# Nanobody mutations against a heme-degrading domain-containing protein

The target was a heme-degrading domain-containing protein from Microbacteriaceae.

Target sequence: MSDPVPGSGIPLSARIRQEEDELDFGSFGYDTAWRIGTWLTERARADSLPVAISIVFGLQRVFHAAMPGTSADNDRWLARKQRVVATYGASSYRVGAEFRERGEDFATHSGYDPAEYAAHGGAVPIRVGGAIVGSVAVSGLAQDADHDLVVEALRAALAAQHAR

Starting nanobody, numbered sequentially along the chain: QVQLVESGGSLVQPGGSLRLSCAASGRTYDIYAMGWFRQAPGKEREFVAAIKWLSGTTNYADSAKGRFTLSRDNTKNTVYLQMNSLKPDDTAVYYCAASKRSLGPDKESAYAYWGQGTQVTVSS

However plausible they seem, the structures and binding effects described here were predicted, not measured.

## CDR2 near target Arg15

Trial 1 made G56E in the binder's CDR2, and predicted affinity rose. Gly56 had only grazed target Val5, whereas Glu56 formed a salt bridge with target Arg15. Binder Asn74, in the framework, also gained contact with target Ile10. An acid may have suited this spot because target Arg15 lay close to another positive charge, binder Arg72. The variant became the reference.

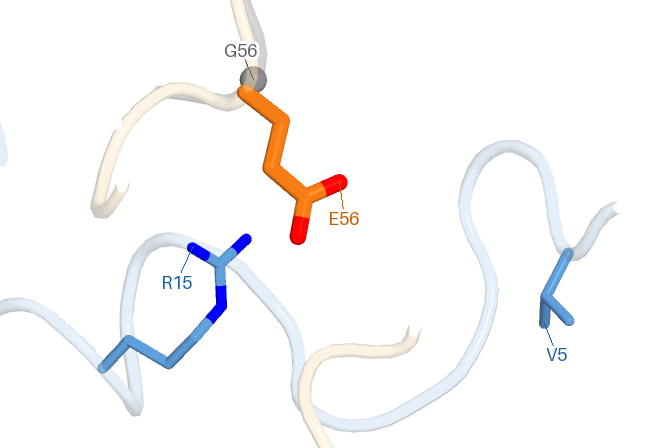
G56E near target Val5 and Arg15, with the old side chain in gray, the new one in orange and target residues in blue. The close-ups each come from a single predicted structure, whose polar contacts are dashed; a bond that most other predictions lack is treated as absent in the text.

With T57L in trial 2, computed binding went down sharply. The hydroxyl-bearing Thr57 had hydrogen-bonded to target Asp144; the nonpolar leucine instead lay against target Pro4, Pro6, Leu12 and Arg15. The nanobody shifted, gaining some CDR1 contacts but losing the salt bridge from its Lys52 to target Asp144 and the hydrogen bond from its Tyr32 to target Arg155. The added packing apparently could not replace these polar links, and Thr57 was kept.

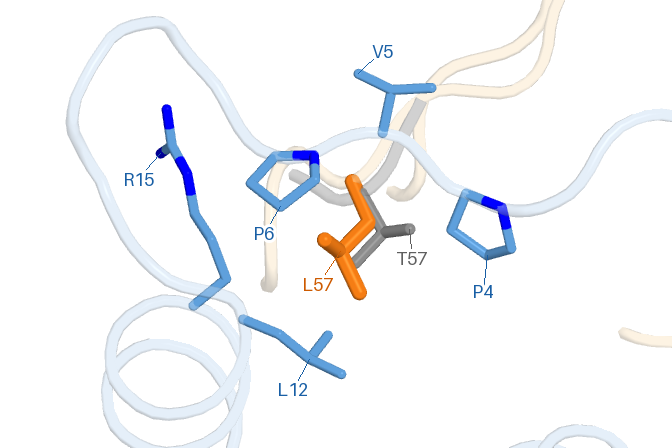
T57L with target Pro4, Val5, Pro6, Leu12 and Arg15, the old binder superimposed on the new pose.

## CDR1 near target Arg155

Trial 3 introduced Y29D in CDR1, and predicted binding was stronger. Tyr29 and Asp29 both made a backbone hydrogen bond to target Arg155, so the contacts did not explain the gain. The mutation joined G56E in the reference.

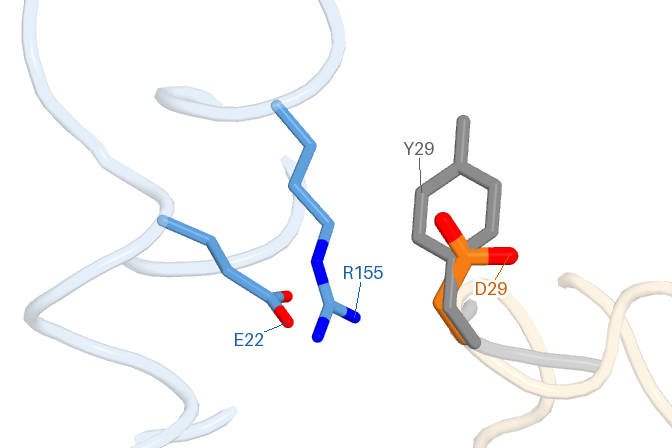
Y29D beside target Glu22 and Arg155.

In trial 4, D29L left predicted affinity essentially unchanged. Leu29 kept the backbone hydrogen bond to target Arg155 and added contact with target Glu22. Since an acid and a hydrocarbon side chain fared alike, the earlier gain probably did not depend on negative charge. The reference retained Asp29.

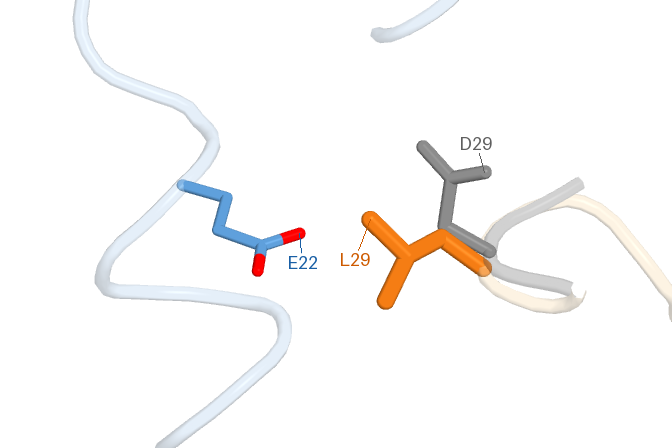
D29L beside target Glu22.

Trial 5 paired Y32F with A33I, both in CDR1, and was favored by the calculation. Tyr32 had rested against target Asp148, Glu152 and Arg155, with a hydrogen bond to the arginine. Phe32 gave up that bond, kept all three neighbors and added target Val151 on the same helix. Binder residue 33 made no consistent target contact as either alanine or isoleucine. The less polar ring may have seated better, or Ile33 may have supported the loop, but their effects could not be separated. Both mutations entered the reference.

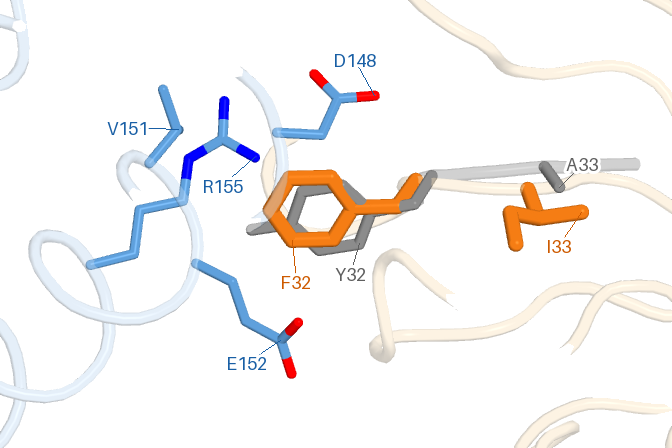
Y32F and A33I with target Asp148, Val151, Glu152 and Arg155.

## CDR3 and CDR1 around target Glu152

Trial 6 combined D30S in CDR1 with S102D in CDR3, and predicted affinity fell steeply. Asp30 had only brushed target Arg155, but Ser102 had fitted against target Asp148 and Glu152, hydrogen-bonding to the latter through both backbone and side chain. The variant could not be placed reliably on the target, so its contacts were unknown. Repulsion between the new aspartate and the two target acids was a plausible cause, although D30S could have contributed. Neither mutation was kept.

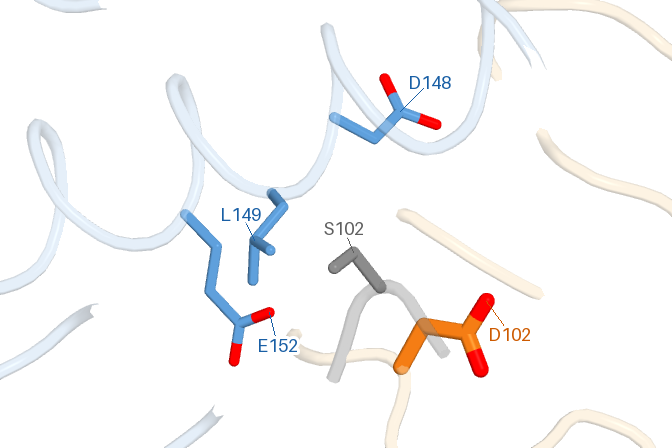
S102D with target Asp148, Leu149 and Glu152, the variant superimposed on the earlier design's pose.

Predicted binding was weaker in trial 7, which made R101Y and S102A in CDR3. Arg101 had formed a salt bridge with target Asp47, despite lying near the like-charged target Arg43. Tyr101 lost the bridge and made only glancing contact with target Arg43 and Glu152. Ala102 preserved the serine's packing and backbone hydrogen bond, but had no hydroxyl to offer target Glu152. Either missing polar interaction could have accounted for the decline, and the reference stood.

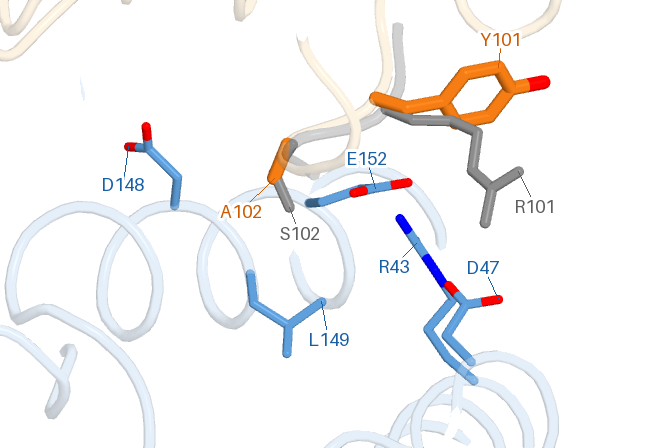
R101Y and S102A with target Arg43, Asp47, Asp148, Leu149 and Glu152.

Trial 8, F32L with R101N, was strongly disfavored by the calculation. Where Phe32 had spread across the target helix, Leu32 reached only target Glu152. Asn101 skimmed the same glutamate and lacked the salt bridge to target Asp47. Nearby, binder Leu103 exchanged contact with target Leu141 for target Arg43. A branched side chain may have been a poor substitute for the flat ring, though this trial did not isolate it. The pair was dropped.

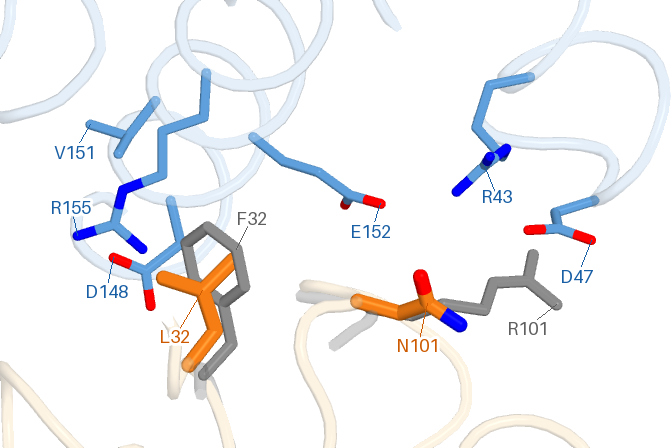
F32L and R101N with target Arg43, Asp47, Asp148, Val151, Glu152 and Arg155.

## Target Asp144 and the surrounding surface

After S55R in trial 9, computed binding went far down. The small Ser55 in CDR2 had sat against target Asp144 and hydrogen-bonded to it. Arg55 still touched that aspartate, but formed its salt bridge with target Asp3 and a hydrogen bond with target Tyr93. Although binder Asp30 gained contacts with target Arg155, binder Thr57 lost its bond to target Asp144, binder Leu54 left target Tyr93, and binder Asn74 left target Ile10. The long side chain seemed to gain its partners at its neighbors' expense, and Ser55 stayed.

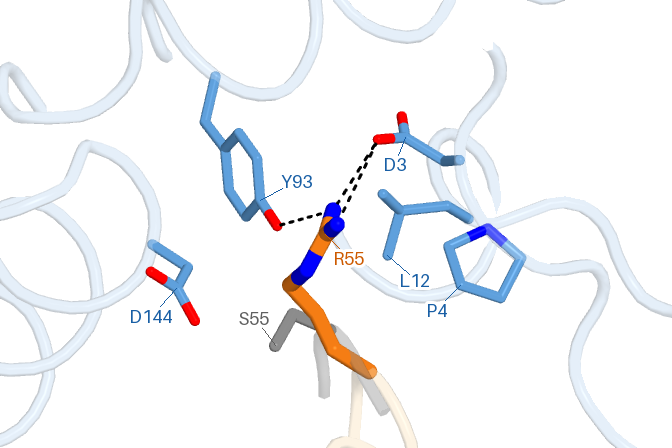
S55R with target Asp3, Pro4, Leu12, Tyr93 and Asp144.

Trial 10 brought F32V together with T57V, and predicted binding was much weaker. Val32 scarcely reached target Asp148 and Arg155. Val57, shaped like threonine but without its hydroxyl, touched target Asp144 and made no hydrogen bond. Binder Ser55 lost its bond to that aspartate too, and binder Leu103 lost contact with target Leu141. Both reduced packing and an eroded polar network were likely costs, in unknown proportion. The reference was unchanged.

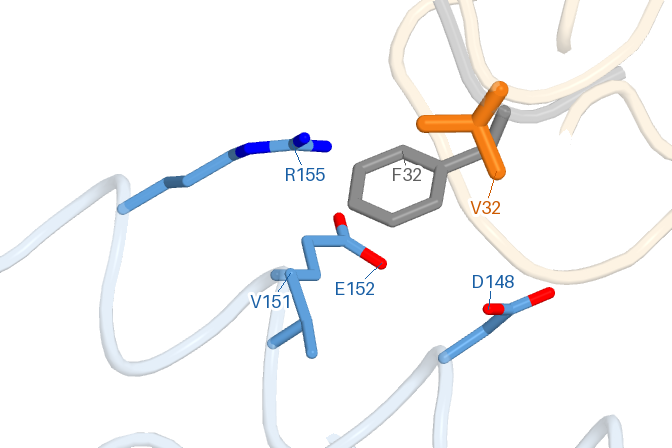
F32V with target Asp148, Val151, Glu152 and Arg155.

In trial 11, L54Y and S102A produced a large fall in predicted affinity. Leu54, in CDR2, had nestled among target Leu12, Arg15, Ile16 and Tyr93, with a backbone hydrogen bond to the arginine. Tyr54 lay instead against target Glu19 and Arg155, and the nanobody moved. Its Lys52 gained a salt bridge with target Asp148, but its Ser55 and Thr57 lost their hydrogen bonds to target Asp144. Ala102 again lacked the side-chain bond to target Glu152. The deeper fall than in trial 7, which shared S102A, suggested that tyrosine fitted the leucine's site poorly. Neither mutation was carried forward.

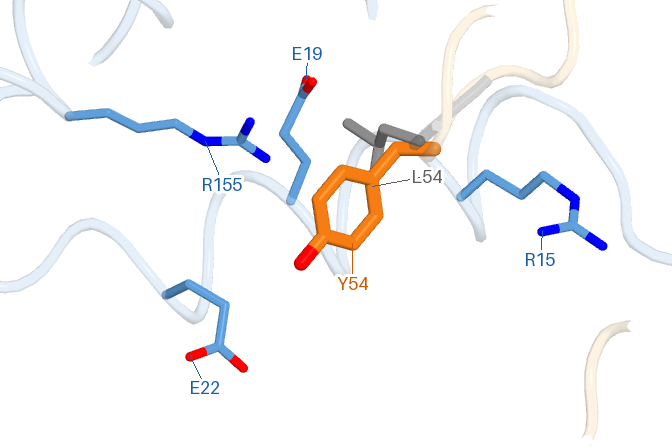
L54Y with target Arg15, Glu19, Glu22 and Arg155, the old binder superimposed on the new pose.

## The CDR loops against the target helices

Trial 12 made S102G alone, and the calculation heavily disfavored it. No dependable binding arrangement emerged, so the explanation was tentative. Glycine removed the side chain that had touched target Asp148 and bonded to target Glu152, and it may also have made CDR3 more flexible. Ser102 remained in the reference.

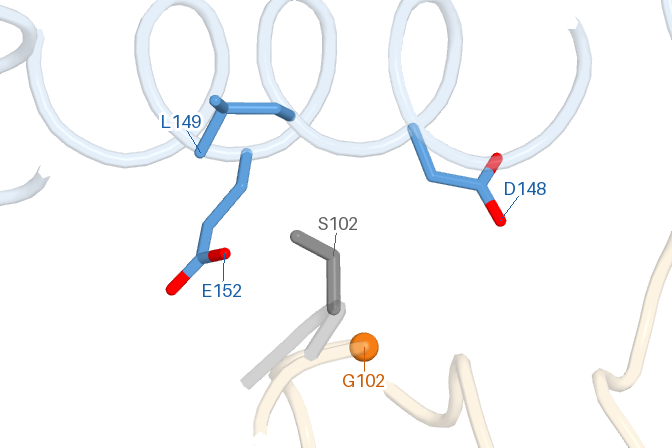
S102G with target Asp148, Leu149 and Glu152, the variant superimposed on the earlier design's pose.

Computed binding held about level with R101T in trial 13. Thr101 lightly touched target Arg43 and Glu152. Loss of the salt bridge to target Asp47 may have been offset by relief from the repulsion with target Arg43. Binder Asp30 gained packing against target Arg155, and binder Leu103 again traded target Leu141 for target Arg43. Trial 8 had shown the same trade and the same lost bridge, which pointed to F32L as the likelier cause there. The reference kept Arg101.

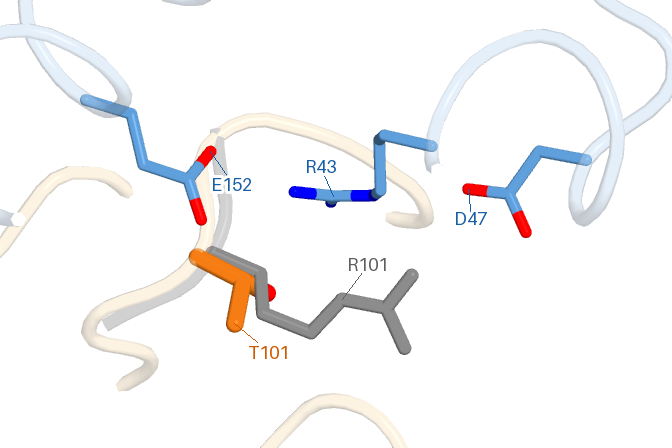
R101T with target Arg43, Asp47 and Glu152.

Trial 14 introduced L54F, and predicted affinity fell sharply. Phe54 retained the backbone hydrogen bond to target Arg15, but lay against target Glu19 instead of the largely hydrophobic patch of target Leu12, Ile16 and Tyr93. As a single mutation, it gave clearer evidence than trial 11 that an aromatic ring did not suit this site, probably because of its size and shape. Leu54 was retained.

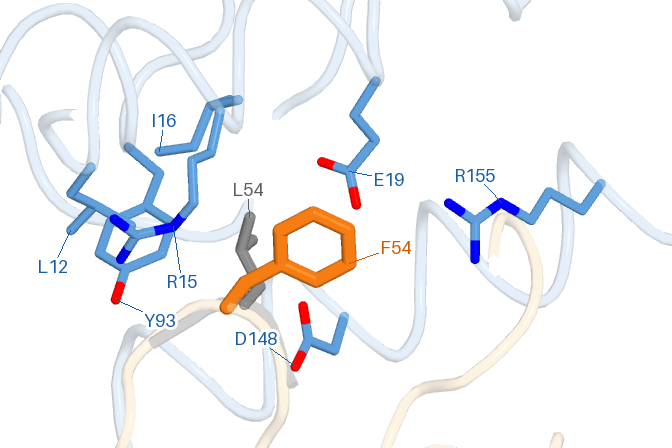
L54F with target Leu12, Arg15, Ile16, Glu19, Tyr93, Asp148 and Arg155.

F32M and R101P, in trial 15, made predicted binding far weaker. They removed the ring that had covered target Val151 and its neighbors, along with the arginine paired with target Asp47. The modelled complex was too uncertain to show what replaced those contacts. Flexible methionine may have packed poorly, or proline may have distorted the backbone beside binder Ser102. Both were discarded.

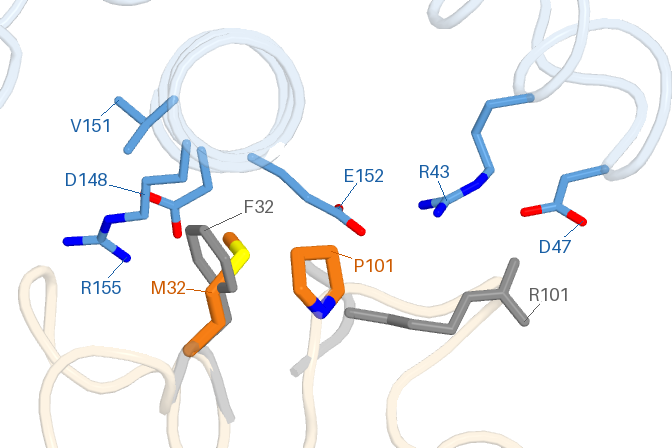
F32M and R101P with target Arg43, Asp47, Asp148, Val151, Glu152 and Arg155, the variant superimposed on the earlier design's pose.

Trial 16 made D30P and L54P, and computed binding went down by a wide margin. Pro30, like Asp30, had only marginal contact with target Arg155. Pro54 kept a backbone hydrogen bond to target Arg15 and rested against it and target Glu19, but no longer reached target Leu12, Ile16 or Tyr93. Binder Ser55 also lost its hold on target Asp144. Binder Glu56 came against target Arg15 and binder Arg72 was no longer near it, evidently without compensating. The contacts implicated L54P, although an effect of Pro30 on CDR1 could not be excluded. The reference stayed as it was.

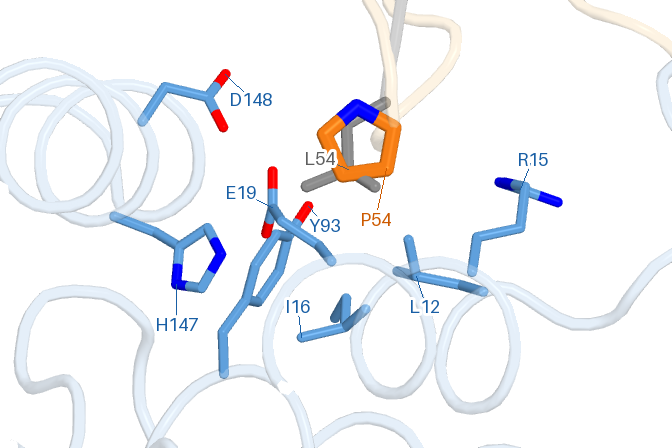
L54P with target Leu12, Arg15, Ile16, Glu19, Tyr93, His147 and Asp148.

## The whole interface

The best design overall was the reference from trial 5, carrying Y29D, Y32F, A33I and G56E. Its interface was modelled with confidence, and its predicted binding was far stronger than that of the starting nanobody.

Final sequence: QVQLVESGGSLVQPGGSLRLSCAASGRTDDIFIMGWFRQAPGKEREFVAAIKWLSETTNYADSAKGRFTLSRDNTKNTVYLQMNSLKPDDTAVYYCAASKRSLGPDKESAYAYWGQGTQVTVSS

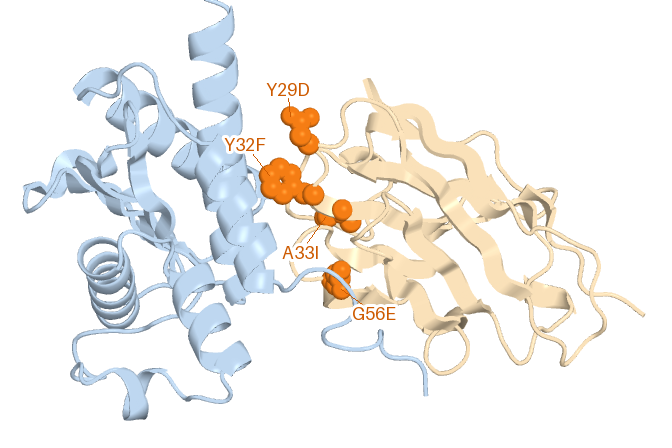
The final complex, with the target in pale blue, the binder in pale orange and the side chains that differ from the start as orange spheres.

The predictions favored two closely fitting nonpolar side chains on the binder: Leu54 among target Leu12, Arg15, Ile16 and Tyr93, and an aromatic ring at position 32 against the helix bearing target Val151, best as Phe32 accompanied by Ile33. Opposite the target's acids they favored small hydroxyl-bearing residues, with binder Ser55 and Thr57 joining Lys52 at target Asp144, and binder Ser102 bonding to target Glu152. Glutamate was preferred to glycine at binder position 56, although its salt bridge to target Arg15 was not among the final contacts. There was more freedom at binder position 29, where leucine matched aspartate, and at 101, where threonine matched arginine.

On the binder, the calculations argued against aromatic residues at 54, arginine at 55, leucine at 57 and glycine at 102. Nonaromatic residues at 32, proline at 54, valine at 57, and aspartate or alanine at 102 were also disfavored, though only tested alongside other mutations. Whenever hydrogen bonds to target Asp144 were lost, new contacts elsewhere failed to preserve predicted affinity.